Interviewer: How does a nanobody hold on to a surface where greasy side chains, acidic groups and bare backbone lie side by side? That is the problem at this site on stringent starvation protein B from Sutterella.

The target sequence is: MTQPLRSIRAKLIESVREYCAEHFLRPYIWVDVDDACLVPFEYVTEGMIILDVDDEAVRGLELTDELLTFEARFGDSVEPMQVVVPLNRIVHAAPAETPEEGASFMVKPTHPDLRAEILGEEKPAETVSAPQPHRPMRIK

The starting nanobody is: QLQLVESGGGLVQAGGSMRLSCAASGTIIFYFMGWHRQAPGKQRELVAKIWQYRTEYDDSVKGRFTISRDNTKNTVYLQMNSLKVEDTAVYYCAARSIFDPDEEYWGQGTQVTVSS

Designer: It has to cover the nonpolar parts while giving partners to any polar groups it takes out of water. Every structure and outcome here is computed rather than measured, with each replacement's effect inferred from a predicted interface. Each candidate is compared with the parent sequence, meaning the best design so far. Numbering runs sequentially along each chain, not by an antibody scheme.

Interviewer: Judge Q52L, in the binder's CDR2. Does predicted binding drop?

Designer: Yes, it is predicted to drop sharply. Glutamine hydrogen-bonds to the backbone of target F105 and V107 and rests against M106 and V107. The leucine candidate has no reliable placement, plausibly because its side chain cannot make those bonds. Q52 stays.

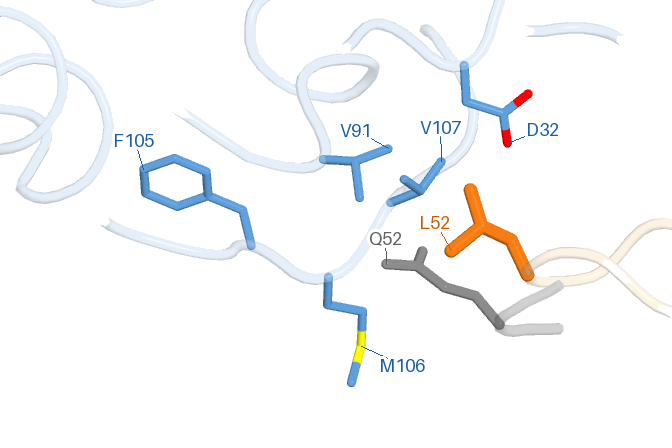
Q52L near target D32, V91 and F105 to V107, with the old side chain gray, the new one orange and target residues blue. Each close-up shows one of several predicted models, with close polar atoms joined by dashes; only those that persist from model to model count as bonds in the text.

Interviewer: Does F99N, in CDR3, weaken or strengthen the modelled grip?

Designer: It weakens the modelled grip. Binder F99 lies against target W30, H92, P99 and E100. Small, polar asparagine probably cannot cover that surface, though its candidate is too uncertainly placed to read new contacts. F99 is kept.

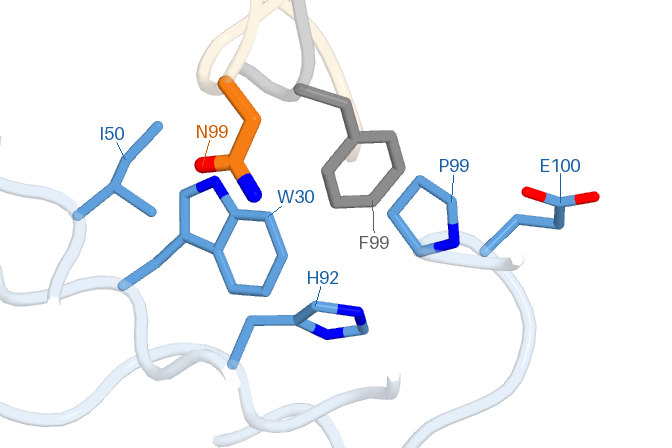
F99N laid onto the parent's pose, with target W30, I50, H92, P99 and E100.

Interviewer: Describe how I98K, next door, compares with the parent sequence.

Designer: It is predicted to bind far more weakly. Binder I98 hydrogen-bonds through its backbone to target W30. Lysine could offer the same backbone, yet no dependable pose emerges. One possibility is that its charge is poorly accommodated in these nonpolar surroundings. Isoleucine remains.

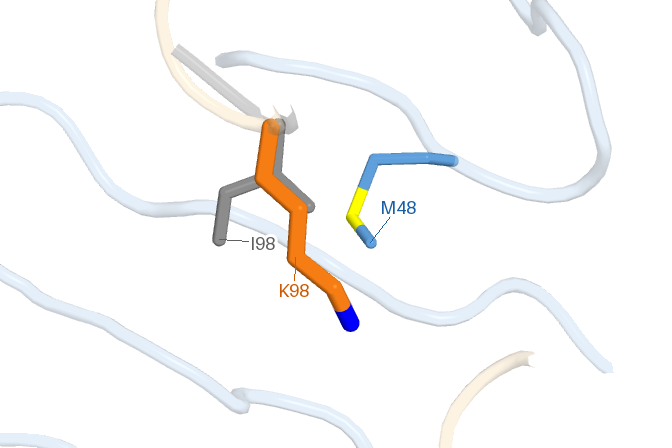
I98K laid onto the parent's pose, beside target M48.

Interviewer: Should P101F, also in CDR3, count as a predicted gain of binding?

Designer: Yes, it gains binding in the prediction. Proline has no steady contact with the target, whereas phenylalanine reaches target T45, M48 and I50, probably burying more nonpolar surface. A close approach between the positive charges of binder R54 and target R89 also disappears. P101F enters the parent sequence.

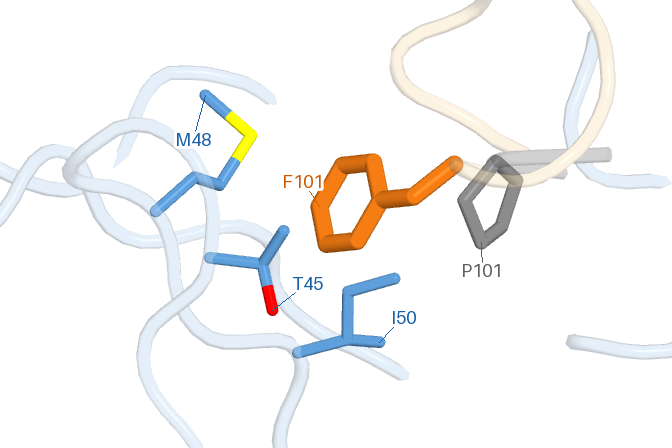
P101F with target T45, M48 and I50.

Interviewer: Judge F32I, in CDR1. Does computed binding fall?

Designer: No, computed binding holds about steady. Binder F32 touches target E46 and M48. Isoleucine keeps only E46, and binder F101 also loses touch with M48. The contacts do not explain why this costs so little. With no gain, F32 stays.

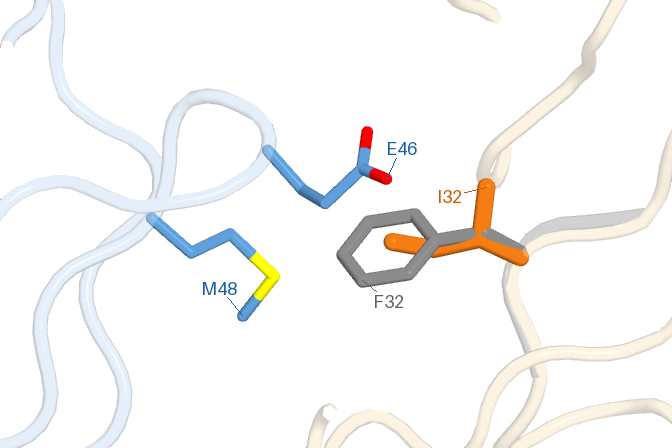
F32I with target E46 and M48.

Interviewer: Would F99Y loosen or tighten the predicted hold?

Designer: It loosens the predicted hold greatly. Tyrosine adds only a hydroxyl to the ring that meets target W30, H92, P99 and E100, yet the candidate cannot be placed with confidence. That hydroxyl may lack room or a suitable partner. The parent sequence keeps F99.

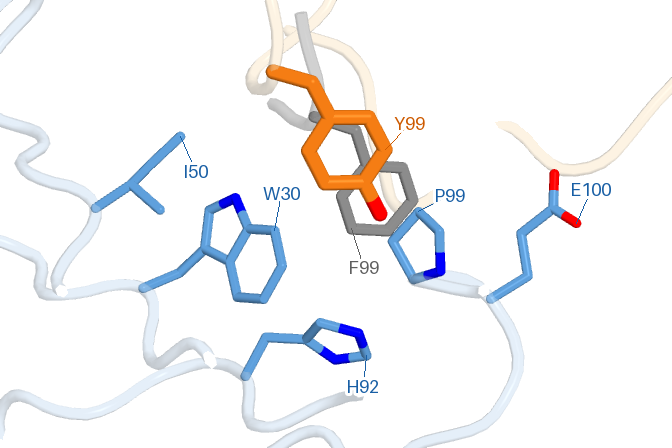
F99Y with target W30, I50, H92, P99 and E100.

Interviewer: How does Y53R, in CDR2, compare with the parent sequence?

Designer: It is expected to bind about as well. Tyrosine leans on target M106, while arginine makes no consistent contact, which suggests that this packing contributes little. The replacement is not carried forward.

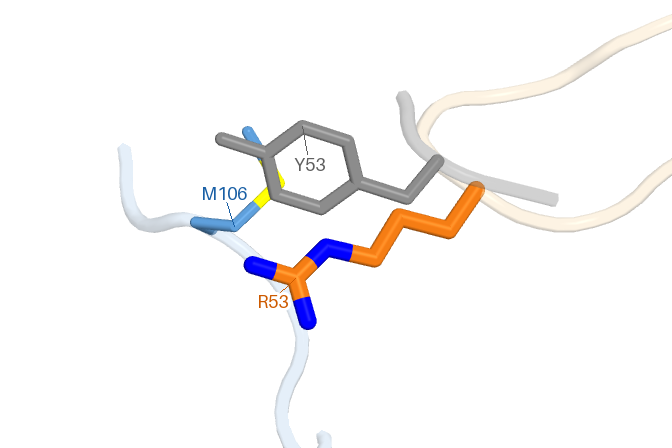
Y53R beside target M106.

Interviewer: Is Q52I a gain in predicted binding?

Designer: No, it is a large predicted loss, and Q52 remains. The candidate has no trustworthy pose. Like leucine, isoleucine offers hydrocarbon where glutamine offers an amide to the backbone of target F105 and V107, so the same explanation may apply.

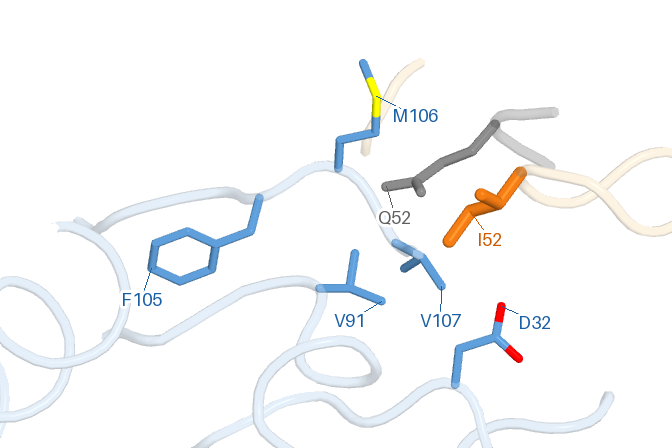
Q52I with target D32, V91 and F105 to V107.

Interviewer: Judge Q52M. Does modelled binding decline?

Designer: Yes, it declines steeply in the model. Methionine still touches target M106, but the packing against V107 and the hydrogen bonds to F105 and V107 are gone. A flexible side chain of roughly glutamine's size is apparently not enough, and the candidate is set aside.

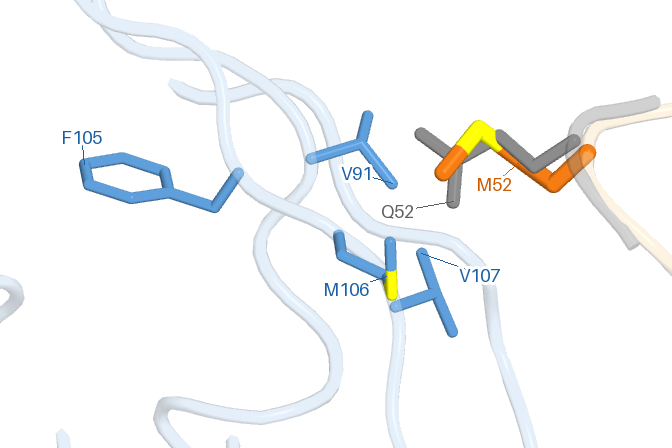
Q52M with target V91 and F105 to V107.

Interviewer: Does F32K weaken or strengthen the computed grip?

Designer: It weakens the computed grip severely. Where phenylalanine lies against target E46 and M48, lysine hydrogen-bonds to the E46 backbone and still touches M48. However, binder K49 loses its salt bridge to E46, and binder W51 loses contact with M48. The new bond seems to cost more among its neighbours than it earns. F32 is retained.

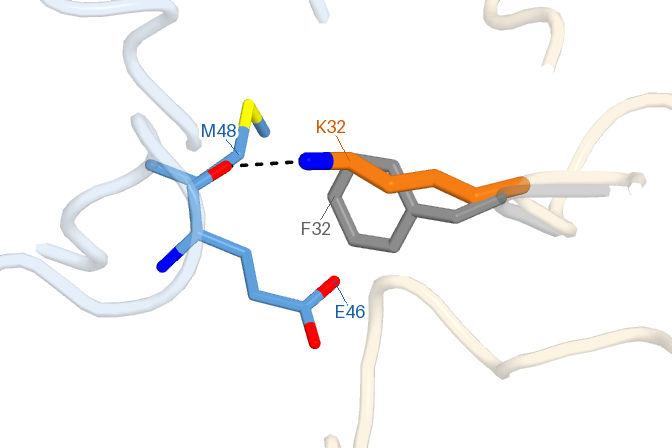
F32K with target E46 and M48.

Interviewer: Describe I98L relative to the parent sequence.

Designer: It is predicted to bind more weakly. Leucine keeps the backbone hydrogen bond to target W30 and adds packing against W30 and M48, so the contacts do not account for the loss. Isoleucine, which branches close to the backbone, may support the local conformation better. I98 stays.

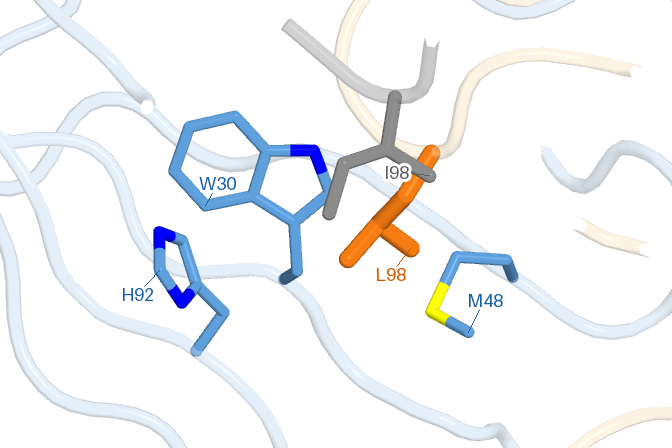
I98L with target W30, M48 and H92.

Interviewer: Should F30H, in CDR1, be considered a predicted gain?

Designer: Yes, it gains predicted binding. Phenylalanine sits against target H92, while histidine instead hydrogen-bonds to target S104. A ring bearing nitrogens seems better suited to a spot with a polar partner in reach. F30H joins P101F in the parent sequence.

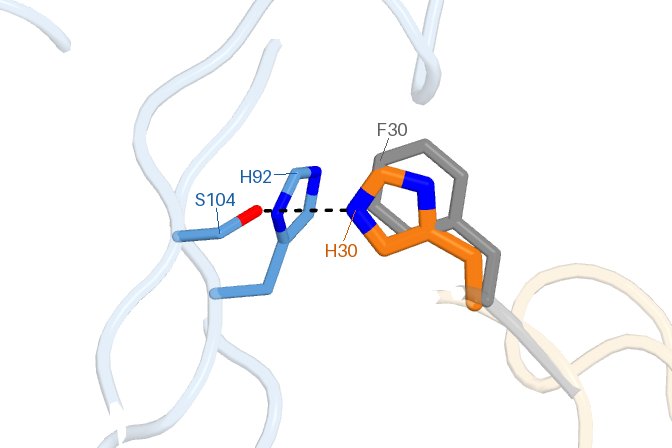
F30H with target H92 and S104.

Interviewer: Judge F101Q. Does expected binding drop?

Designer: Yes, it is expected to drop. Binder F101 covers target T45 and M48, whereas glutamine only grazes T45. Since both proline and glutamine fare worse, the benefit probably comes from the ring's packing rather than just from removing proline. F101 is kept.

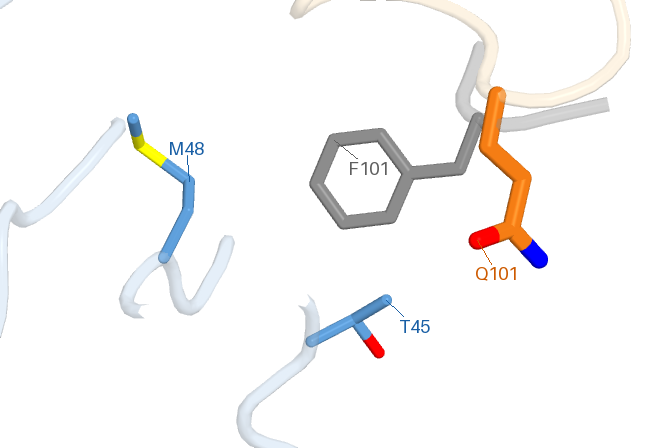
F101Q with target T45 and M48.

Interviewer: Does Q52W strengthen or weaken the modelled hold?

Designer: It weakens the modelled hold greatly, and no convincing pose emerges. Tryptophan can donate a hydrogen bond, but its bulky ring probably cannot meet the backbone of target F105 and V107 as glutamine does. The parent sequence is unchanged.

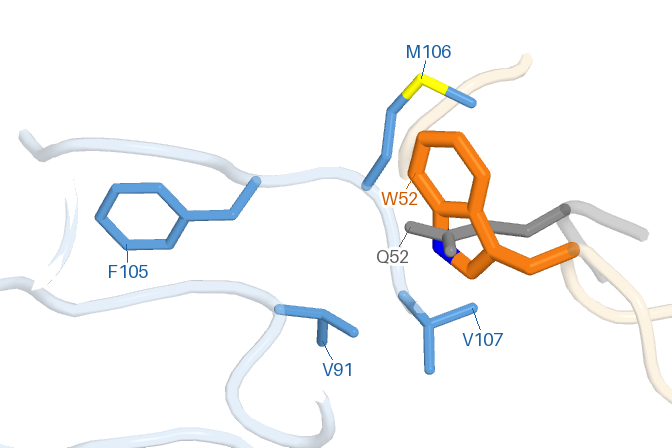
Q52W with target V91 and F105 to V107.

Interviewer: How does F99Y compare with the parent sequence now that the binder carries H30?

Designer: It is predicted to bind far more weakly. This time tyrosine is placed against target W30, H92, P99 and E100, just as phenylalanine is, so lost partners are not the explanation. The cost of burying a hydroxyl is a plausible one. F99 remains.

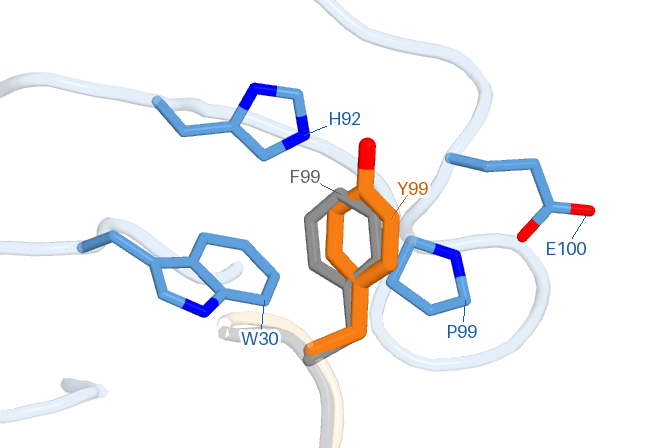
F99Y with target W30, H92, P99 and E100.

Interviewer: Does W51S, in CDR2, count as a computed gain of binding?

Designer: No, it is a large computed loss. Tryptophan hydrogen-bonds to target D32 and lies against M48 and V91, while serine holds no lasting contact. The binder shifts: its Y53 meets target V91 and its F101 meets I50, but its H30 loses the bond to S104, and its Q52 loses both the F105 bond and the M106 contact. W51 appears to position the binder for these other interactions, and it stays.

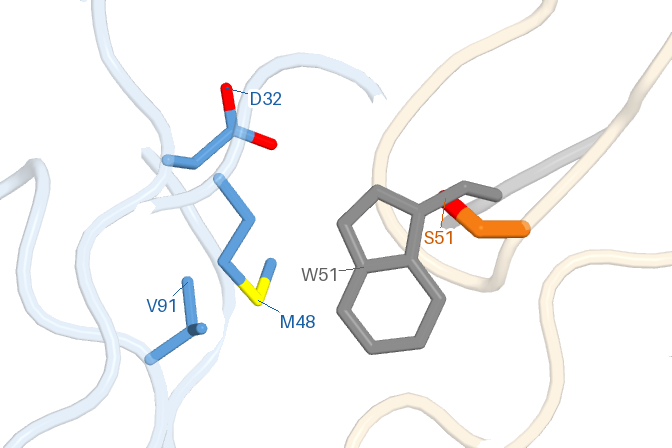
W51S with target D32, M48 and V91.

Interviewer: Judge Q52R. Does predicted binding fall?

Designer: Yes, predicted binding falls a long way, leaving no reliable pose. Arginine has hydrogen-bond donors, but it is longer than glutamine, charged, and lacks a side-chain acceptor. Polarity alone seems insufficient for the backbone of target F105 and V107. Q52 is retained.

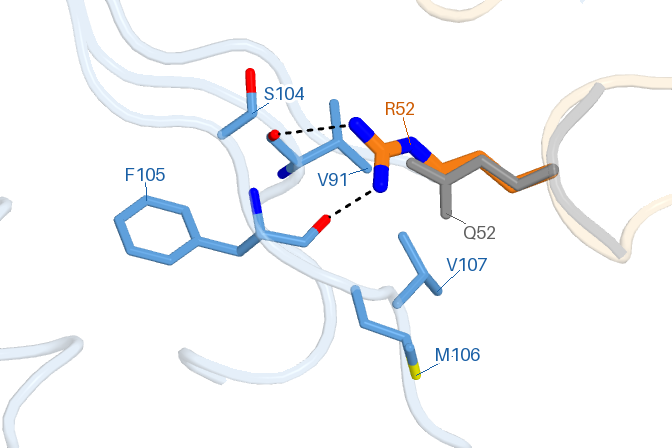
Q52R with target V91 and S104 to V107.

Interviewer: Would Q52F weaken or strengthen the expected grip?

Designer: It weakens the expected grip greatly and is not adopted. The placement is uncertain, but phenylalanine has no polar group to offer target F105 and V107, which fits a need for glutamine's amide.

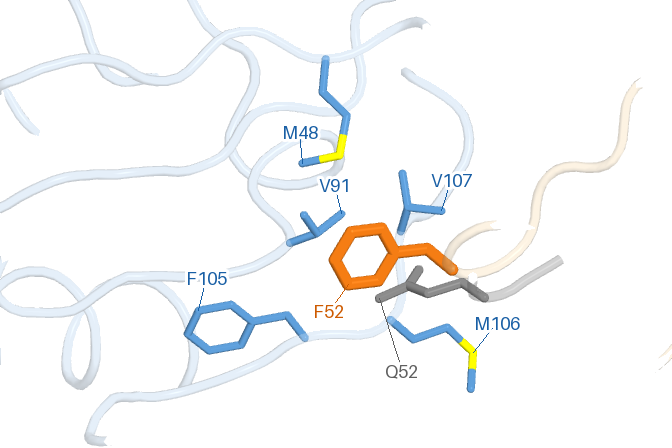
Q52F with target M48, V91 and F105 to V107.

Interviewer: Which design comes out best overall?

Designer: The one carrying F30H and P101F. It is predicted to bind far better than the starting nanobody, although confidence in its modelled interface is only moderate.

Its sequence is: QLQLVESGGGLVQAGGSMRLSCAASGTIIHYFMGWHRQAPGKQRELVAKIWQYRTEYDDSVKGRFTISRDNTKNTVYLQMNSLKVEDTAVYYCAARSIFDFDEEYWGQGTQVTVSS

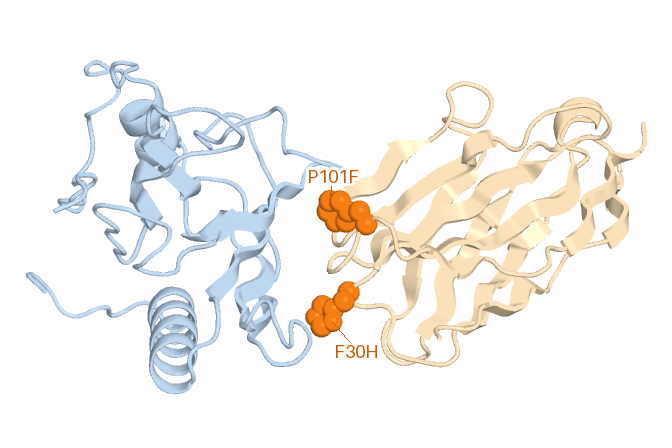
The final complex, with the target pale blue, the binder pale orange and the side chains from F30H and P101F as orange spheres.

Interviewer: What does this target want from a binder?

Designer: The predictions favor an interface built on binder W51, Q52, I98 and F99. That means a large indole spanning target D32, M48 and V91, a glutamine amide for the backbone of target F105 and V107, isoleucine where the binder's backbone meets target W30, and a plain phenyl ring against target W30, H92, P99 and E100.

Around that core, they favor histidine at binder position 30 to reach target S104, and phenylalanine at 101 to cover target T45 and M48. Binder K49 and R96 pair with target E46, and binder R54 with target D32, though no candidate replaces those residues. Binder position 53 tolerates arginine, and 32 accepts either phenylalanine or isoleucine.

The predictions argue against shrinking W51 to serine, putting lysine at 32 or 98, adding polarity at 99 or 101, or exchanging Q52 for a hydrophobic, aromatic or positively charged side chain. Even replacements as conservative as I98L and F99Y are predicted to cost binding.